How does a protein grip a helical surface where greasy side chains lie among charged ones? It has to cover the nonpolar atoms while leaving each buried polar group a partner, since that group gives up its contact with water. The surface here belongs to an HTH araC/xylS-type domain-containing protein from Actinomycetes, and the binder is a nanobody. Every structure and outcome below is a model's prediction, untested by experiment.

The target: MGHLPARRPAALDRLAERAGLSSRSLARRFTEQLGTSPGKWLLRQRLDAARVMLEQTDLPVETIATRVGLTSAVNLRRRFRAYLGTTPGAYRRTFGQP

The starting nanobody: QVQLVESGGGLVQAGGSLRLSCAASGLIFRLYSMGWFRQAPGKEREFVAAINRGGRTLYADSVKGRFTISRDNSKNTQYLQMNSLKPEDTAVYYCAASRGPRSPFEPRLGYWGQGTQVTVSS

Computed backbone of the complex, before any changes:
Amino acid sequence: MGHLPARRPAALDRLAERAGLSSRSLARRFTEQLGTSPGKWLLRQRLDAARVMLEQTDLPVETIATRVGLTSAVNLRRRFRAYLGTTPGAYRRTFGQP
Amino acid sequence: QVQLVESGGGLVQAGGSLRLSCAASGLIFRLYSMGWFRQAPGKEREFVAAINRGGRTLYADSVKGRFTISRDNSKNTQYLQMNSLKPEDTAVYYCAASRGPRSPFEPRLGYWGQGTQVTVSS
Repeated sequence: MGHLPARRPAALDRLAERAGLSSRSLARRFTEQLGTSPGKWLLRQRLDAARVMLEQTDLPVETIATRVGLTSAVNLRRRFRAYLGTTPGAYRRTFGQP
Repeated sequence: QVQLVESGGGLVQAGGSLRLSCAASGLIFRLYSMGWFRQAPGKEREFVAAINRGGRTLYADSVKGRFTISRDNSKNTQYLQMNSLKPEDTAVYYCAASRGPRSPFEPRLGYWGQGTQVTVSS
């Protein structure tokens, strides 16, 4: 679970299909078993992946946003700030590769 | 056995200051990034500040300009100076340590202290 690709809900849709569940039934099971919604959980996975890419690569923020499934650099910056309380740029300056 | 022990918490009036300390044992301190997180009742634990092995710092927007993180490798201790405290800073503050160059945002690979309570009265 913690290493699912940080892309948009195709993985969650496939999981629902494999389990024979509607999207609402999957969301209910996620809440009961993980204490969070599938959408919120997926966002956190994407932001964790972005954080790791900021640490390990010199990729532009626009490229990172696309790779983790967050569509744009603007969206990544907004959600990263809400998640970590700081910007991708500041984060990279502190924990990125020299 | 790795231990991180926080101290310096307490009750303070709004506008006041506190200094938190986190003493580490059982690890080679200079090789770790250090950080502080906090958790208020009914809220998720949130990032406050971090300092990497080389002394570069990072702050959450909510504390930038008011809090200062530092480390003293000779004493295996990191510090959080908290100035201009507000009631919304009330929380349990946790020391965190992370291996190598990685940030303390890797809880599966890091160590945590027991926490120290900070209460800011209005």

Numbering runs sequentially along each chain, not by an antibody scheme. Mutations are always in the binder, and each variant is compared with its parent, the best design so far.

At the start, the binder's CDR2 loop lies against the target's Thr94 and Phe95, while CDR3 covers the target's Arg51, Leu84 and Tyr91. In the framework, Glu44 forms salt bridges with the target's Lys40 and Arg44, and Asp61 pairs with its Arg81 and hydrogen-bonds to its Gly85, backbone to backbone.

Does Thr57Tyr/Leu58Tyr/Phe105Ile gain or lose affinity? It is predicted to lose affinity. In the parent, Thr57 in CDR2 hydrogen-bonds through its backbone to the target's Thr94, and Leu58 nestles among the target's Thr86, Ala90, Tyr91, Thr94 and Phe95. Phe105 in CDR3 rests against the target's Arg51, Leu84 and Tyr91. The variant cannot be placed reliably, so its contacts are unknown, but tyrosines may crowd CDR2 while isoleucine lacks a flat ring.

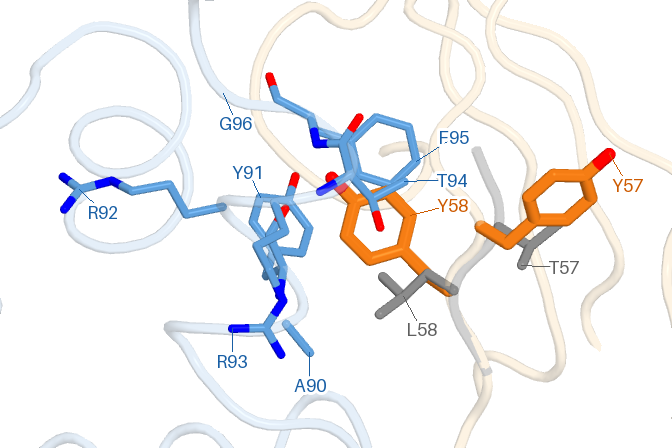
Leu58Tyr and Thr57Tyr are overlaid on the parent's pose near the target's Ala90, Tyr91, Thr94 and Phe95, with old side chains gray, new ones orange and target residues blue. Each close-up shows one of several predicted models, with close polar atoms joined by dashes; the text counts only contacts that most of the models share.

True or false: Ser33Leu/Asn52His/Leu58Ser weakens binding? True, it is predicted to be weaker. The binder's Ser33, in CDR1, only grazes the target's Phe95, while Asn52 in CDR2 hydrogen-bonds to the target's Thr94 backbone. No dependable pose emerges. Histidine may not reproduce that bond, and serine at 58 offers little nonpolar surface.

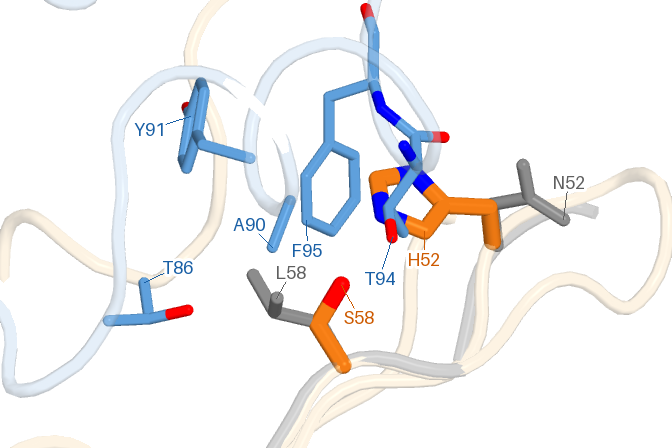
Leu58Ser and Asn52His are overlaid on the parent's pose by the target's Tyr91, Thr94 and Phe95.

Is Gly110Thr expected to enhance or reduce affinity? It is expected to enhance it, and this variant becomes the parent. Neither residue at this CDR3 position keeps contact with the target. Elsewhere, the binder's Asp61 settles against the target's Arg81, while its Ser103 loses packing with the target's Tyr91. These shifts hardly explain the gain; perhaps replacing a flexible glycine steadies the loop.

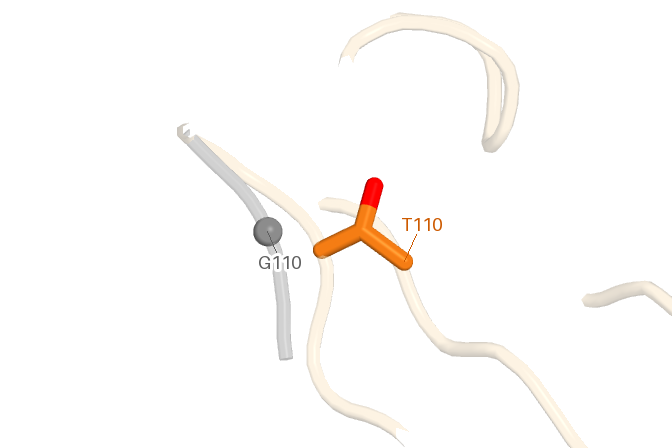
Gly110Thr is shown with no target residue close enough to draw.

Does affinity rise or fall with Ser33Ala/Thr57Ser/Phe105Ser? It falls sharply in the prediction, and the pose becomes uncertain. The first two mutations trim small groups near the target's Phe95 and Thr94. The third removes a whole ring from the target's Arg51, Leu84 and Tyr91, making it the likeliest cause, though it is not isolated.

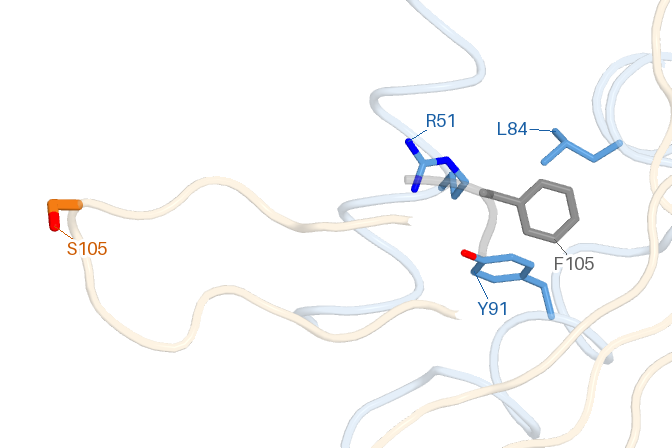
Phe105Ser is overlaid on the parent's pose beside the target's Arg51, Leu84 and Tyr91.

Is it true that Glu106Asn makes a weaker binder? No, predicted binding hardly shifts, and the parent stays. Glu106 in CDR3 forms a salt bridge with the target's Arg51, which the neutral asparagine merely brushes. The binder's Asp61 also loses its packing against the target's Arg81. The bridge seems dispensable, perhaps because pairing these charges only just repays the cost of taking them from water.

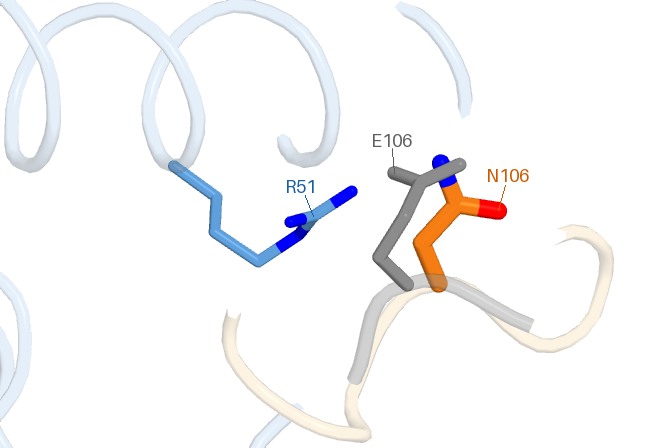
Glu106Asn is shown next to the target's Arg51.

Should Thr57Ser/Tyr59Ser/Phe105Val enhance affinity or reduce it? It is expected to reduce it, with no trustworthy placement. The binder's Tyr59, in CDR2, only skims the target's Gly85 and Thr86, and serine could in principle keep Thr57's backbone bond. Suspicion falls on position 105, where valine is nonpolar but probably too short to replace the ring.

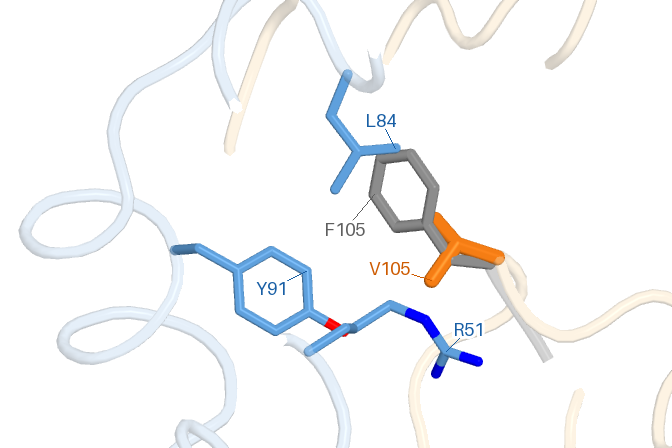
Phe105Val is shown with the target's Arg51, Leu84 and Tyr91.

Does Ser98Val/Pro101Asn/Arg102Thr, all in CDR3, gain or lose affinity? It gains predicted affinity and becomes the parent. Arg102 only grazed the target's Phe95, whereas Thr102 hydrogen-bonds to the target's Glu55, a carboxylate well suited to accept from a hydroxyl. Position 98 stays clear of the target and 101 remains marginal. The binder's Ser103 regains its packing with the target's Tyr91, while Pro104 slips off the target's Phe95. The new bond plausibly helps, but the credit belongs to the set.

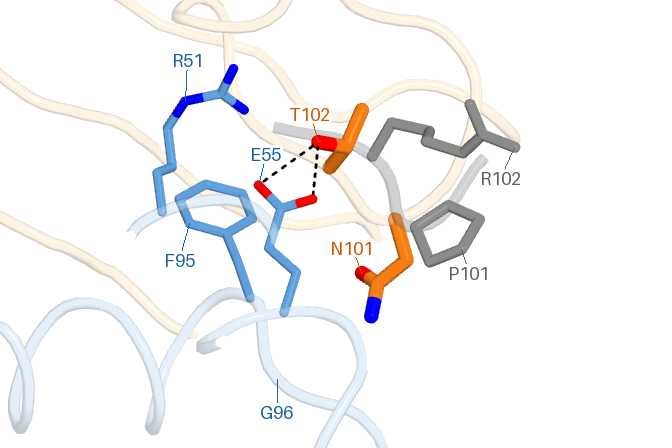
Arg102Thr and Pro101Asn are shown near the target's Arg51, Glu55 and Phe95.

True or false: Arg30Ser/Leu31Ser/Pro107Leu weakens binding? False, the model predicts a stronger binder, and all three mutations are carried forward. Positions 30 and 31 in CDR1 and 107 in CDR3 make no lasting contact with the target before or after. Contacts do not explain this gain, which may reflect loop shape.

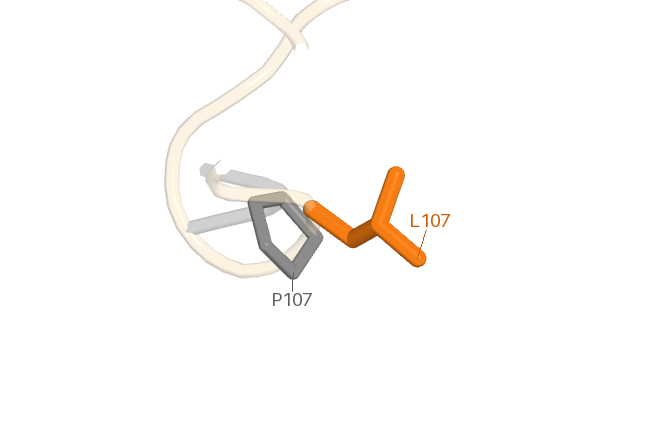
Pro107Leu is shown with no target residue near enough to draw.

Is Asn52Ser/Tyr59Ser/Phe105Tyr expected to help or hurt affinity? It is expected to hurt greatly. Ser52 still meets the target's Phe95 but loses the bond to its Thr94 backbone, which the binder's Arg56 picks up. Tyr105 keeps the target's Arg51 and Leu84, but trades Tyr91 for Tyr83 and loses the backbone hydrogen bond that Phe105 makes to Arg51 in this parent. Position 59 stays peripheral, and the binder's Leu58 leaves the target's Phe95. The added hydroxyl may displace the ring, though the shorter Ser52 could matter as much.

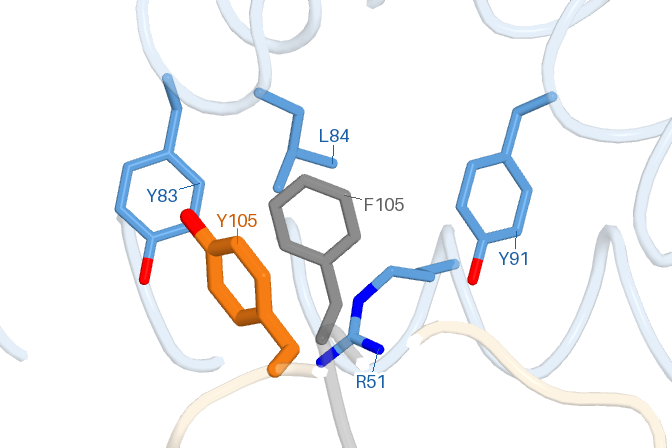
Phe105Tyr is shown among the target's Arg51, Tyr83, Leu84 and Tyr91.

Which way does affinity move with Ala50Asn/Arg56Lys/Glu106Lys? It drops steeply in the model. Ala50 in CDR2 sits against the target's Phe95, which the polar asparagine scarcely reaches. Lys56 preserves Arg56's bond to the target's Arg93 backbone and adds contact with Thr94, while Lys106 replaces a salt bridge with a like charge near the target's Arg51. The binder's Asp61 and Pro104 gain packing, but its Asn52 and Thr57 lose their bonds to the target's Thr94, suggesting that CDR2 has been unseated.

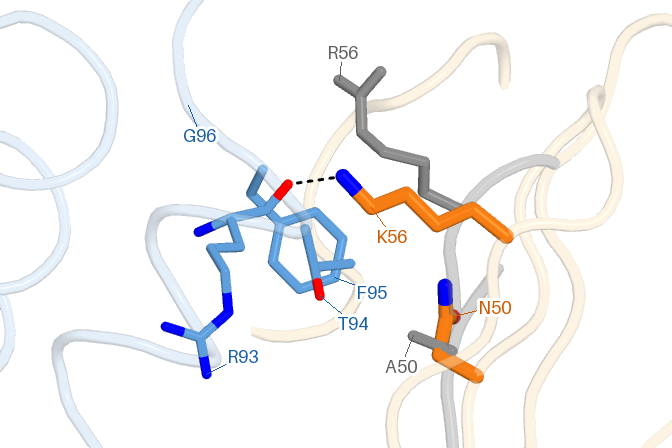
Arg56Lys and Ala50Asn are shown by the target's Arg93, Thr94 and Phe95.

Is it true that Arg56Leu weakens binding? No, computed binding is about the same, and the parent is kept. Leucine's side chain cannot hydrogen-bond to the target's Arg93 backbone, and it only brushes Arg93 and Thr94. That bond from CDR2 apparently contributes little.

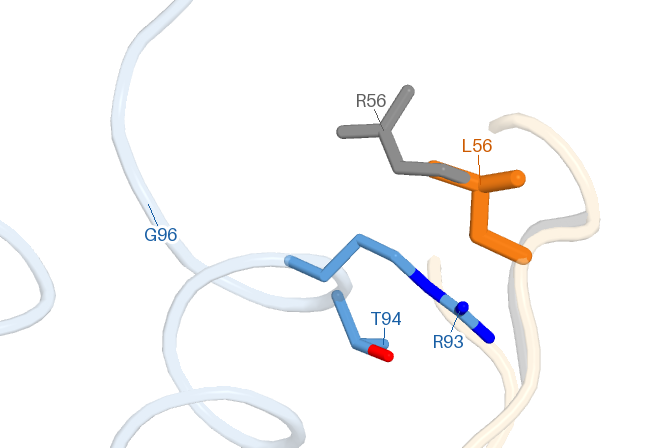
Arg56Leu is shown beside the target's Arg93 and Thr94.

Is Leu58Val/Tyr59Thr/Thr102Asn expected to enhance or reduce affinity? It is expected to reduce it greatly. Val58 keeps the target's Thr86, Ala90 and Thr94 but falls short of Tyr91 and Phe95. Asn102 loses the bond to the target's Glu55, and Thr59 remains marginal. The binder's Asn52 also leaves the target's Phe95, and extra packing by Asp61 and Pro104 does not compensate. Leucine's reach to both aromatic rings probably matters, although the lost hydrogen bond may share the blame.

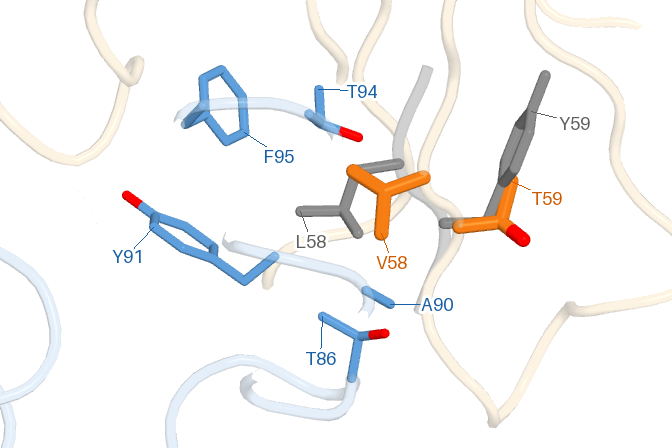
Leu58Val and Tyr59Thr are shown with the target's Thr86, Ala90, Tyr91, Thr94 and Phe95.

Does Asn52Met/Leu58Arg/Ser103Asn gain or lose affinity? It loses heavily in the prediction and has no reliable pose. Methionine cannot supply Asn52's side-chain hydrogen bond, and arginine brings charge to Leu58's largely nonpolar seat. Ser103 in CDR3 hydrogen-bonds to the target's Tyr91 while touching that ring and Phe95, a space that may be too tight for asparagine.

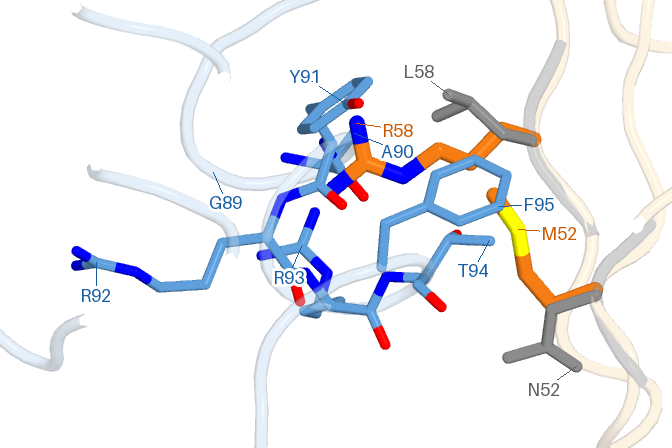
Leu58Arg and Asn52Met are overlaid on the parent's pose near the target's Ala90, Tyr91, Thr94 and Phe95.

True or false: Ala50Val/Thr57Ile/Phe105Trp makes a weaker binder? True, it is predicted to be much weaker. Val50 still meets the target's Phe95, and Trp105 still covers Arg51, Leu84 and Tyr91. Yet the backbone bonds from positions 57 and 105 disappear, and the binder's Asn52 and Leu58 lose the target's Phe95. Its Glu106 gains packing with the target's Arg51 but approaches the like-charged Asp48. The extra bulk seems to push the binder out of register.

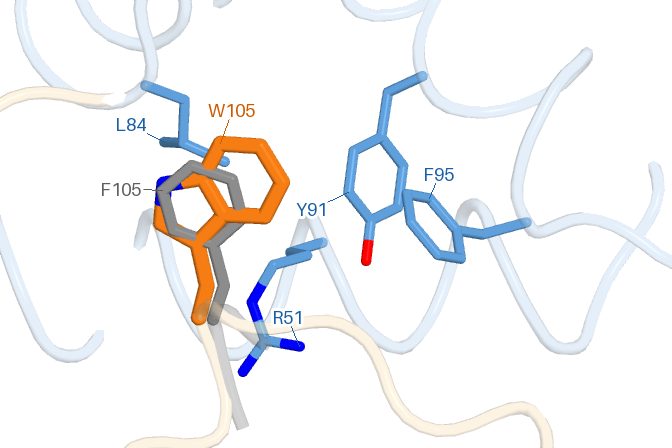
Phe105Trp is shown against the target's Arg51, Leu84, Tyr91 and Phe95.

Should Ser33Thr/Arg56Ile/Ser103Arg enhance affinity or reduce it? A large reduction is expected, with the placement left uncertain. The binder's position 33 hardly touches the target, and 56 has already tolerated leucine. That points tentatively to Arg103, a long cation replacing a small hydroxyl beside the target's Tyr91 and Phe95.

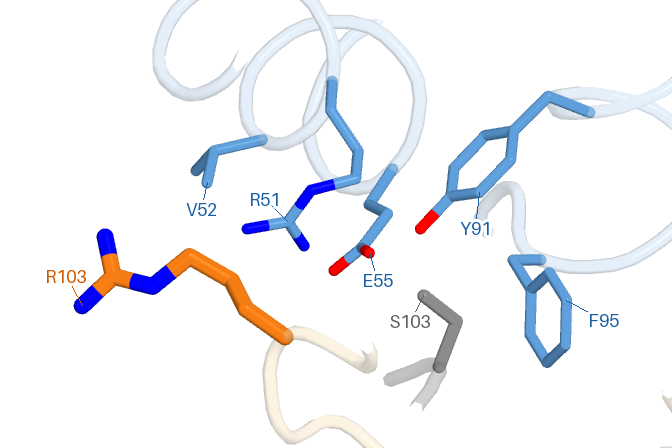
Ser103Arg is overlaid on the parent's pose near the target's Arg51, Glu55, Tyr91 and Phe95.

Does affinity rise or fall with Asn101Gln/Ser103Arg/Phe105Asn? It is predicted to fall a long way, and no convincing pose is found. The binder's Asn101 only skims the target's Phe95 and Gln97. The other mutations remove the serine and the ring that both meet the target's Tyr91, probably leaving it poorly matched.

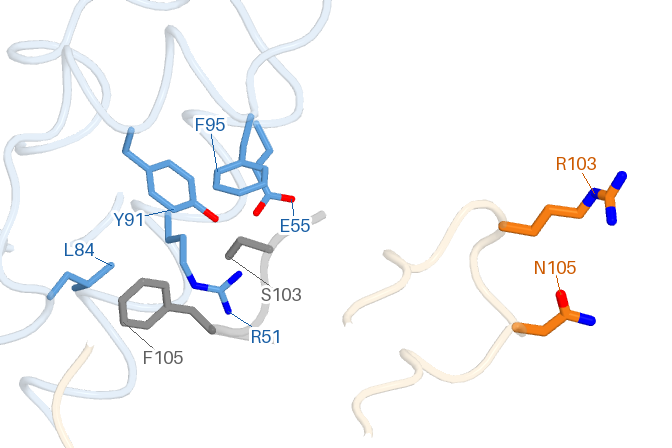
Ser103Arg and Phe105Asn are overlaid on the parent's pose by the target's Arg51, Leu84, Tyr91 and Phe95.

Is it true that Asn101Phe/Phe105Lys/Glu106Trp weakens binding? Yes, severely in the model, which cannot settle on a pose. Lysine would put positive charge where the ring lay against the target's Arg51 and Leu84. Losing the binder's Glu106 salt bridge was tolerated earlier, but bulky rings at 101 and 106 may bring crowding of their own.

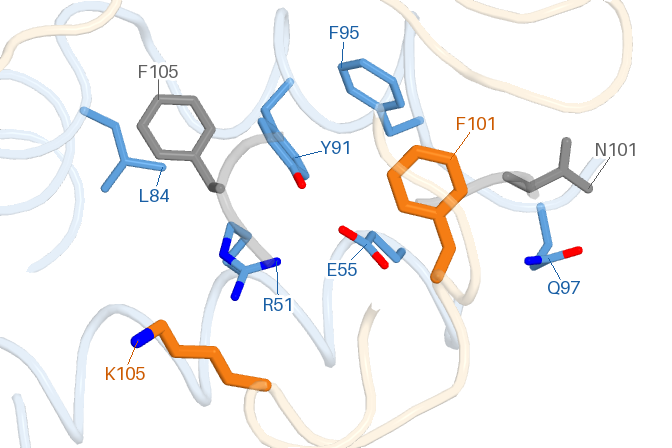
Asn101Phe and Phe105Lys are overlaid on the parent's pose near the target's Arg51, Leu84, Phe95 and Gln97.

Is Asn52Val/Thr57Asn/Phe105Tyr expected to help or hurt affinity? It is expected to hurt greatly, with no dependable pose. Both CDR2 residues that hydrogen-bond to the target's Thr94 are replaced, and valine has no polar side chain to offer. Tyrosine at 105 again accompanies a mutation at 52, so their effects cannot be separated.

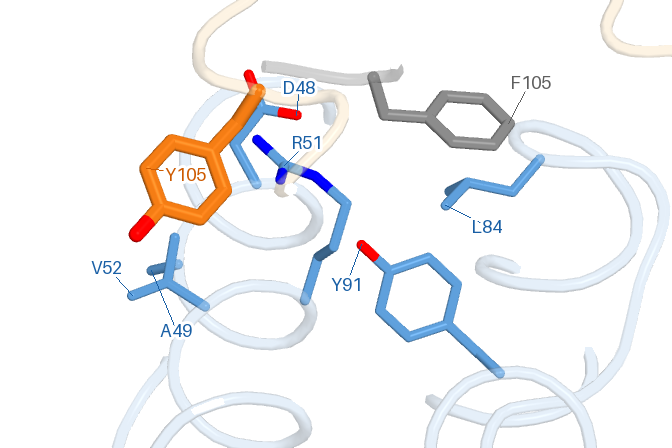
Phe105Tyr is overlaid on the parent's pose by the target's Arg51, Leu84 and Tyr91.

Does Thr57Leu/Leu58Ser/Tyr59Asn gain or lose affinity? It is predicted to lose a great deal, and its placement is unresolved. Serine gives up Leu58's reach across the target's Tyr91 and Phe95. A leucine at 57 is unlikely to substitute, since neighbors along an extended chain point in opposite directions.

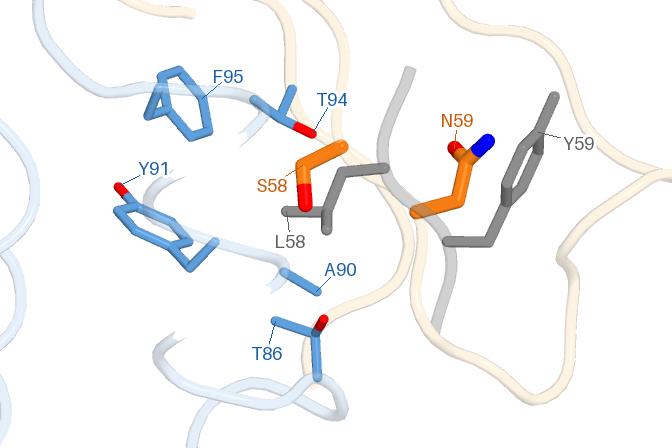
Leu58Ser and Tyr59Asn are shown with the target's Thr86, Ala90, Tyr91, Thr94 and Phe95.

The best design overall carries Arg30Ser/Leu31Ser/Ser98Val/Pro101Asn/Arg102Thr/Pro107Leu/Gly110Thr. It is predicted to bind far better than the starting nanobody, through a confidently modelled interface.

Its sequence: QVQLVESGGGLVQAGGSLRLSCAASGLIFSSYSMGWFRQAPGKEREFVAAINRGGRTLYADSVKGRFTISRDNSKNTQYLQMNSLKPEDTAVYYCAAVRGNTSPFELRLTYWGQGTQVTVSS

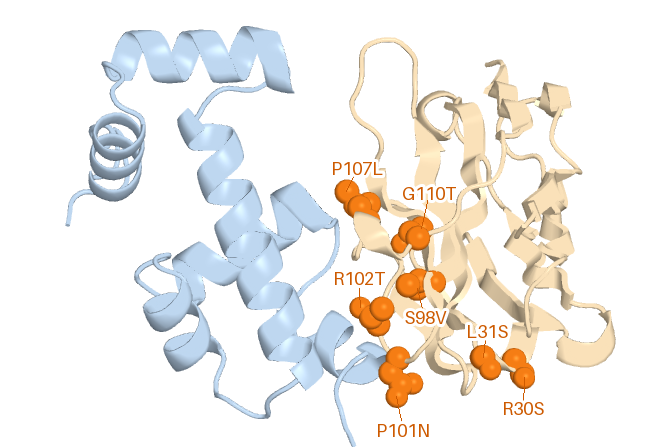
The final complex shows the target in pale blue and the binder in pale orange, with side chains that differ from the start as orange spheres.

So what does this target want? The predictions favor closely fitted cover for its Leu84, Tyr91 and Phe95: leucine at the binder's position 58, phenylalanine at 105, and small residues at 50 and 103, with Ser103 offering a hydroxyl to the target's Tyr91. They favor keeping the binder's Asn52 and Thr57 bonded to the target's Thr94, and Thr102 bonded to its Glu55. These preferences are inferred from grouped mutations. The framework salt bridges from Glu44 and Asp61 persist, but neither residue was varied.

The binder's Arg56 and Glu106 can each give up a polar bond at little predicted cost, and loop positions away from the target are worth exploring, since every gain included such mutations. What the predictions discourage is shrinking, enlarging or charging the side chains that meet the target's aromatic rings, and any shift of CDR2 that breaks its hold on the target's Thr94.